The target was bacterial peptide deformylase.

Target sequence: MAMREIKIYGDPILREKTCLVREITPRTKELIKDMAETMYGSKGVGLAANQIGVDAQIMTVDVGRGLLVLVNPRVLSSFGEESAEEGCLSLPDIRVGVRRAAKVKVEGLNEEGKEVEIEAEGLLARAIQHEIDHLNGILITDRISLARRHLLSSHLKKLEGSSKSLPERR

Starting nanobody, numbered sequentially along the chain: QLQLVESGGGLVQAGGSLRLSCTASGSAYRMGWFRQGPGKEREFVAYILVSIDFAYYADSVKGRFTISRDNAKNTLYLQMNSLKSEDTAVYYCAAGNLYKNEGGVWGKGTRVTVSS

Structure prediction before any mutation:
């Protein structure tokens, strides 16, 4: 069991587009296990690999029907629009209304490296879009109006200051 | 076609233990347990992903229930200890991807009644 440190707003890894995973190796499976443990231990609905400092297109989601693992996820199509409040493990104490597609069709690989296709709606669709944004270096603060982002500016500045860390020693 | 058959349900006193089994007619890489109590919606209990050596439990059963699998028998188990009256439910075995029923399979369920 290995809980990983969650990177907070201001850490450069949160703004990078992550790399495609070329092969599901034992190291990849260990990472996915750690991501799941970190997501559940942090009471999160989803997690992207770059939120724990790993430059890889891997995400996990559980909206109450078991763990969903997607590697190299890609949105094939989307439909409709819904707004709902979202929080993020990398943005403590911030919750904002975010407009997203109501339904999405997504493809990717599962934890065994098999191709899967998911048709999602509701919370699942929202969670998948949220985690795919992370893998593209996009945060929920990019999905709100400039006026609303301005209202958060002092909180974001505080988070950015605290995210400066010593070089990683692991 | 994959088929799942649950067994092991029954009547048990609070504080007691029970072991549920689910035999699969073929290979499944993702299996789990769900339950539906009287007048309630179906809820998640536990699942296991063998390929990454990962088991996860609902908060309501964590520490009391243990999910395991016997690959030689294609059988999933749920060991239920320290049973409470709120654990009374029909327990369902499930396999595959359960989102939008894309390749997901459900068993017919086995009833567990916990008496006080």
């Amino acid at each position: 069991m290995a809980m990983r440190e969650i990177k907070i707003y201001g850490d450069p890894i949160l703004r990078e587009k992550t790399c495609l995973v070329r092969e599901i190796t034992p190291r990849t499976k260990e990472l996915i296990k750690d991501m799941a443990e970190t997501m559940y231990g942090s009471k999160g609905v989803g997690l992207a690999a770059n939120q724990i400092g790993v430059d890889a297109q891997i995400m996990t989601v559980d909206v109450g029907r078991g763990l969903l693992v997607l590697v190299n996820p890609r949105v094939l199509s989307s439909f409709g629009e819904e707004s709902a409040e979202e929080g993020c493990l990398s943005l403590p104490d911030i919750r904002v209304g975010v407009r997203r597609a109501a339904k999405v069709k997504v493809e990717g690989l599962n934890e065994e490296g098999k191709e899967v296709e998911i048709e999602a709606e509701g919370l699942l669709a929202r969670a998948i879009q949220h985690e795919i944004d992370h893998l593209n270096g996009i945060l929920i603060t990019d999905r709100i109006s400039l006026a609303r982002r301005h209202l958060l500016s002092s909180h974001l500045k505080k988070l950015e200051g605290s995210s400066k860390s010593l070089p990683e020693r692991r | 076609q994959l088929q799942l058959v649950e067994s092991g349900g029954g009547l048990v006193q609070a504080g007691g233990s029970l072991r549920l089994s689910c035999t699969a007619s073929g290979s499944a890489y993702r299996m789990g347990w769900f339950r539906q109590g009287p007048g309630k919606e179906r809820e998640f209990v536990a699942y296991i992903l063998v390929s990454i050596d990962f088991a996860y439990y609902a908060d309501s059963v964590k520490g009391r229930f243990t999910i395991s699998r016997d690959n030689a028998k294609n059988t999933l188990y749920l060991q239920m200890n320290s049973l409470k009256s709120e654990d009374t439910a029909v327990y369902y075995c499930a396999a595959g991807n359960l989102y939008k029923n894309e390749g997901g399979v459900w068993g017919k369920g086995t009833r567990v009644t916990v008496s006080s």

All structures and binding outcomes here were predicted in silico by a model, not measured.

## Mutant 1: F54W

F54W enlarged a binder ring that lay against target A36, E37, Y40 and L67. Predicted binding was weaker, and the starting design was retained. The model could not place the mutant reliably, perhaps because the indole was too bulky for this spot beside the target helix.

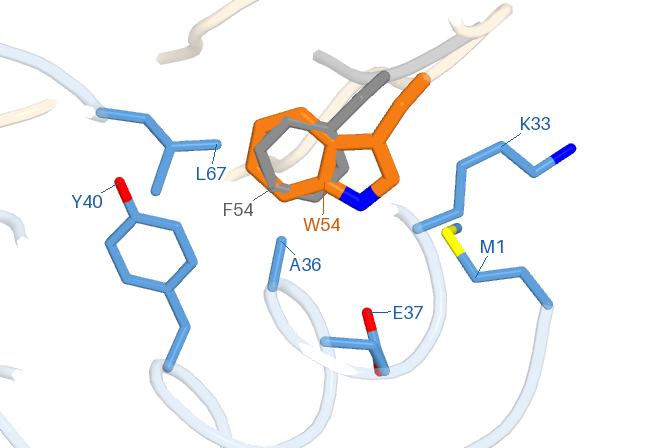
F54W near target A36, E37, Y40 and L67, with the old side chain gray, the new one orange and target residues blue. These views use one predicted model apiece and draw its polar contacts as dashes; some don't hold up in repeat predictions, and the text doesn't count them.

## Mutant 2: D53Y

Binder D53 held target K33 through a salt bridge and a backbone hydrogen bond. D53Y was disfavored by the calculation and dropped. No dependable pose emerged, and either the lost charge or the added bulk could have been responsible.

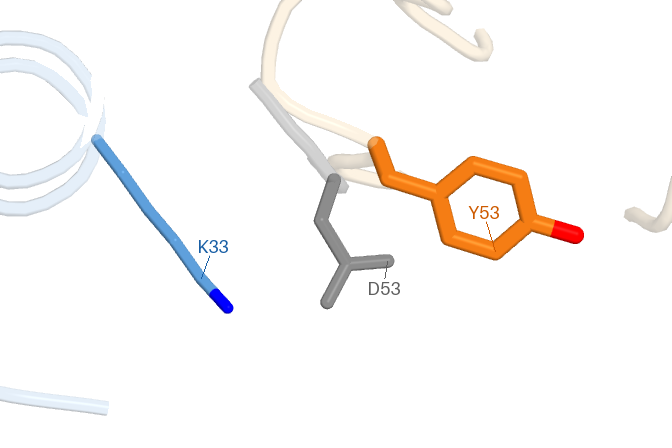
D53Y laid onto the earlier design's pose, beside target K33.

## Mutant 3: Y56H

Y56H put a smaller, more polar ring where the binder rested on target Y40. Computed binding went up, making this the best design so far. H56 still leaned on the same tyrosine. It may have fitted more comfortably, but the contacts did not explain the gain.

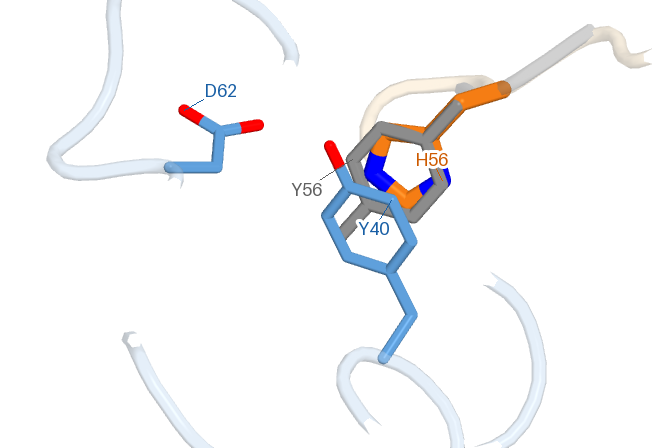
Y56H with target Y40 and D62.

## Mutant 4: A28T

A28T changed a binder residue with no lasting target contact. The edit was predicted to be neutral and was not kept. T28 also stayed clear of the target. Elsewhere, binder Y29 reached target E111 and binder Y99 traded target L68 for V63, apparently to no net effect.

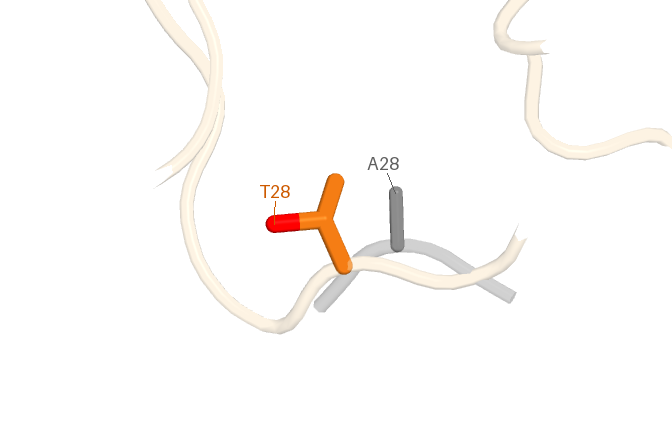
A28T, with no target residue close enough to draw.

## Mutant 5: R30K

R30K shortened a binder side chain that formed a salt bridge with target E111 and a hydrogen bond to the target L67 backbone. Predicted binding was about the same, so R30 stayed. Lysine kept the hydrogen bond but not the bridge, while binder Y29 gained packing on target E111 and binder Y99 on target V63. The bridge therefore seemed dispensable.

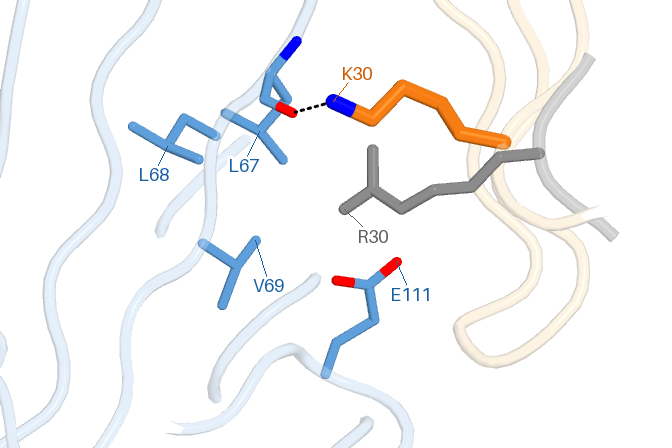
R30K with target L67, L68, V69 and E111.

## Mutant 6: R30Y

R30Y replaced the same arginine, the partner of target L67 and E111, with an uncharged aromatic. The mutant came out ahead in the prediction and became the best design so far.

The pose shifted, leaving Y30 just grazing target R65. Binder Y29 and S51 now hydrogen-bonded to target E111, while binder D53 lost its backbone bond to target K33. The benefit probably came from this rearrangement, in which other donors took over the carboxylate, more than from the new ring's own contact.

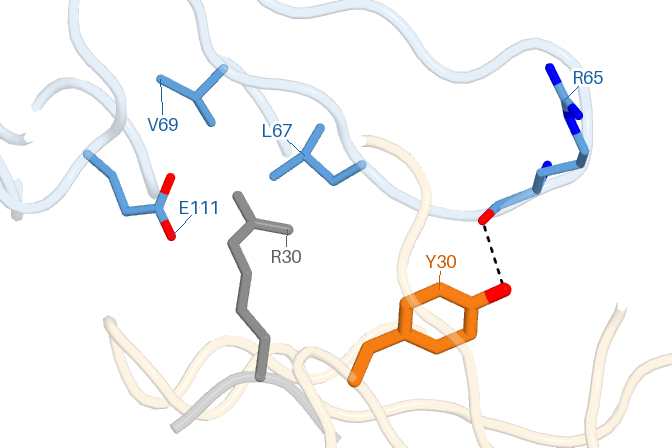
R30Y with target R65, L67, V69 and E111.

## Mutant 7: N97F

N97F placed a hydrophobic ring at a binder position that did not steadily touch the target. Computed binding went down, and the edit was discarded. F97 found no partner, although binder Y47 gained contact with target L67 and binder L49 with target E111. These contacts did not account for the loss.

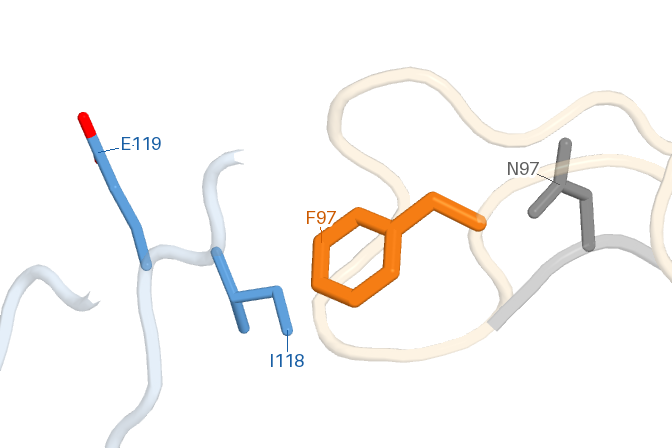
N97F with target I118 and E119.

## Mutant 8: F54Q

Binder F54 now sat against target M1, K33, A36 and Y40, and F54Q exchanged its ring for a polar amide. The calculation strongly disfavored the edit, so F54 remained. The mutant had no trustworthy pose. Together with F54W, this suggested a site suited to a nonpolar ring of about phenylalanine's size.

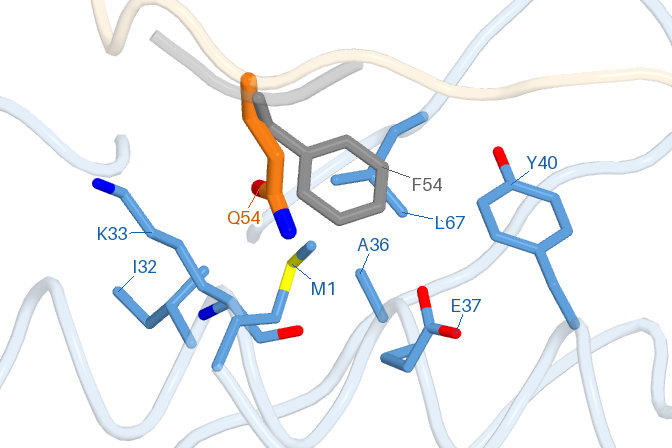
F54Q laid onto the earlier design's pose, near target M1, K33, A36 and Y40.

## Mutant 9: I52P, D53M, Y99R

This mutant combined I52P, D53M and Y99R. Binder I52 had touched target K29, K33 and E111, its backbone bonding to K33, while binder D53 had no stable partner. Binder Y99 had covered target L68, N110 and I118 and bonded to the V69 backbone.

Predicted binding was far weaker, and none of the edits was kept. The model settled on no pose. Proline may have distorted the loop, or arginine may have suited the largely nonpolar patch poorly, but the effects could not be separated.

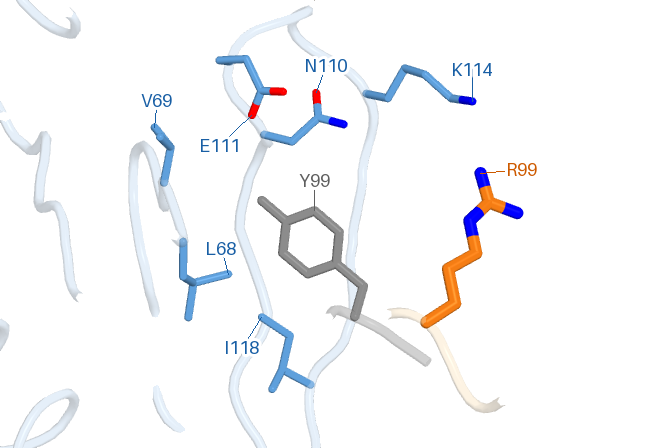
Y99R laid onto the earlier design's pose, near target L68, V69, N110 and I118.

## Mutant 10: A55T, N101P, G104L

A55T, N101P and G104L were made together. Of the old binder residues, only N101 had engaged the target, through a hydrogen bond to R65. Computed binding rose sharply, and all three edits entered the best design so far.

None of the new side chains held a target contact. Instead, binder Y47 gained packing against target Y40 and L67 while giving up its bond to the L67 backbone, and binder L98 settled onto target G66. Adding proline and removing glycine may have stiffened the loop, though no single edit could be credited.

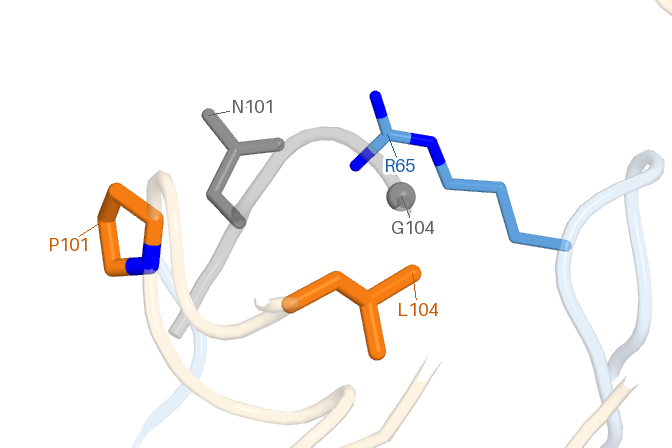
N101P and G104L with target R65.

## Mutant 11: Y29Q, S51Y, I52Y

Y29Q, S51Y and I52Y altered the binder residues around target E111. Y29 and S51 had hydrogen-bonded to it, and I52 had lain against it and target K29 and K33. The mutant fell far behind in the prediction and was set aside. It could not be docked with confidence. Disrupted hydrogen bonds and crowding by the new rings were both plausible causes.

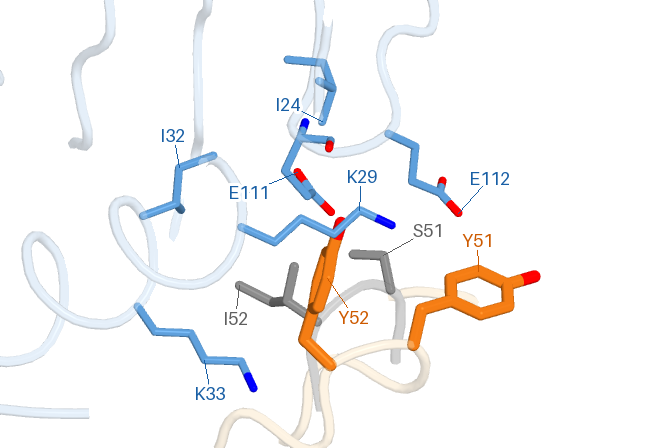
I52Y and S51Y laid onto the earlier design's pose, near target K29, K33, E111 and E112.

## Mutant 12: D53G

D53G removed a binder side chain that by now only brushed target K33. The edit was predicted to be strongly deleterious and was rejected. G53 made no steady contact, and binder Y30, L49 and Y99 lost interactions with target R65, L67 and I118, respectively. Since tyrosine had also fared poorly here, aspartate may have helped shape the loop.

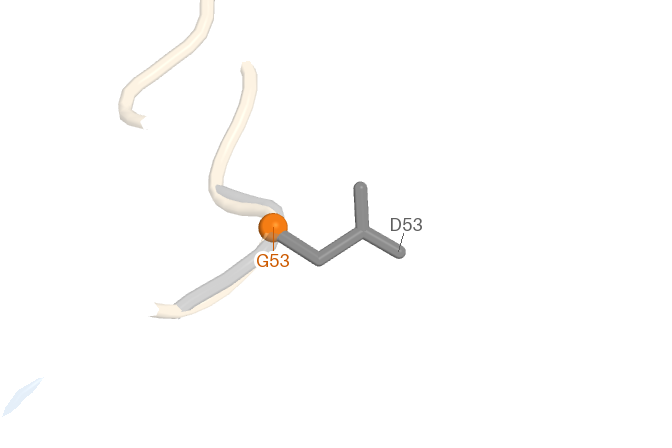
D53G, with no target residue near enough to show.

## Mutant 13: Y30R, H56F, Y99V

Y30R, H56F and Y99V changed separate parts of the binder. Y30 had bonded to the target R65 backbone, and H56 had rested on target Y40. Y99 had spread over target L68, V69, N110, V116 and I118, bonding to the V69 backbone.

Computed binding dropped steeply, leaving the best design so far unchanged. No reliable pose was found. Valine lacks tyrosine's reach and hydroxyl, and Y30R undid an earlier gain, but the loss could not be assigned to one edit.

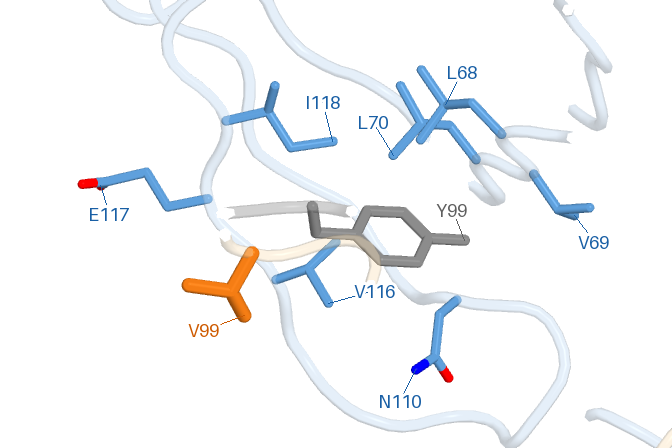
Y99V with target L68, V69, N110, V116 and I118.

## Mutant 14: L98G

L98G stripped away a binder side chain that lay along target R65, G66 and L68. Predicted binding was much weaker, and leucine was retained. G98 only skimmed target L68 and I118, while binder Y47 and L49 both lost their packing on target L67. The leucine probably helped seat this whole target loop.

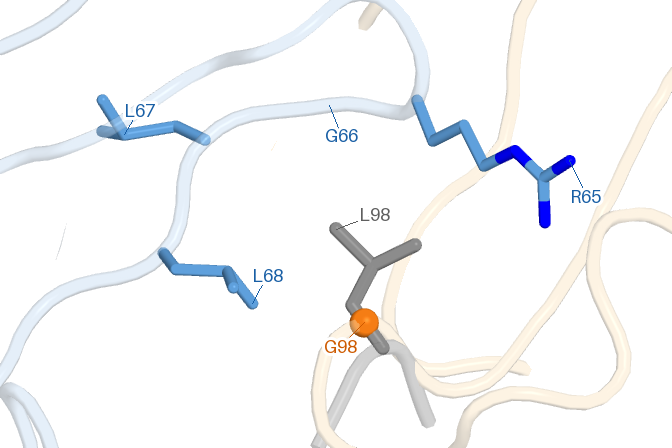
L98G with target R65, G66, L67 and L68.

## Mutant 15: L98E

L98E put a negative charge in place of the same binder leucine, beside target R65, G66 and L68. It was heavily disfavored by the calculation and not adopted. E98 formed no stable contact, even with the nearby arginine. As with glycine, the likely cost was lost nonpolar packing.

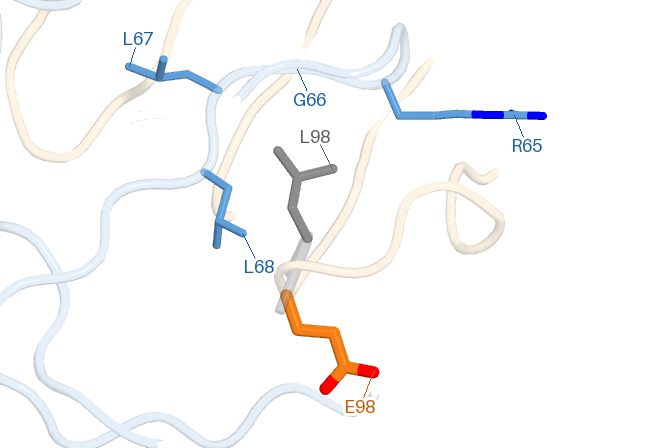
L98E with target R65, G66, L67 and L68.

## What the predictions favored

Mutant 10 was the best design overall, carrying R30Y, A55T, Y56H, N101P and G104L. Its interface was modelled with confidence, and its predicted binding was far stronger than the starting design's.

Final sequence: QLQLVESGGGLVQAGGSLRLSCTASGSAYYMGWFRQGPGKEREFVAYILVSIDFTHYADSVKGRFTISRDNAKNTLYLQMNSLKSEDTAVYYCAAGNLYKPEGLVWGKGTRVTVSS

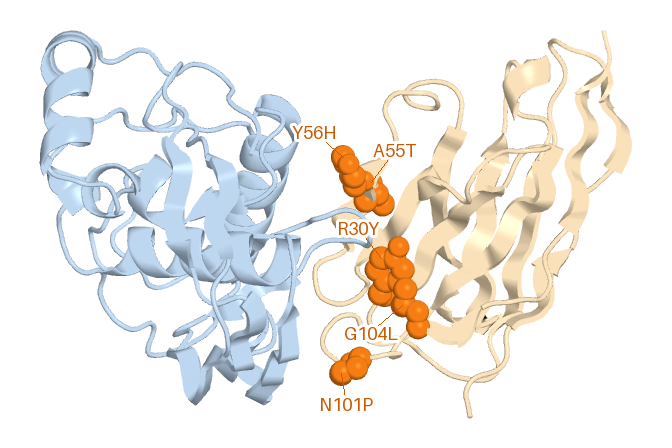
The final complex, with the target pale blue, the binder pale orange and side chains that differ from the start as orange spheres.

Along the target helix bearing K29, K33, A36 and Y40, the predictions favored phenylalanine at binder position 54 and histidine over tyrosine at 56, with I52 packed alongside. Target residues R65 to V69 were met by binder Y30, Y47, L49, L98 and Y99, the last also reaching target V116 and I118. Target E111 took hydrogen bonds from binder Y29 and S51, and target K43 paired with binder D59. Binder positions 47, 49 and 59 were never edited, and 29, 51, 52 and 99 changed only in combinations, so their preferences were less certain.

Overall, the calculation favored aromatic and aliphatic packing, uncharged donors around target E111, aspartate at binder position 53, and binder T55, P101 and L104 as a set. On the binder, it disfavored a larger or polar replacement for F54, glycine or tyrosine at 53, phenylalanine at 97, and glycine or a negative charge in place of L98.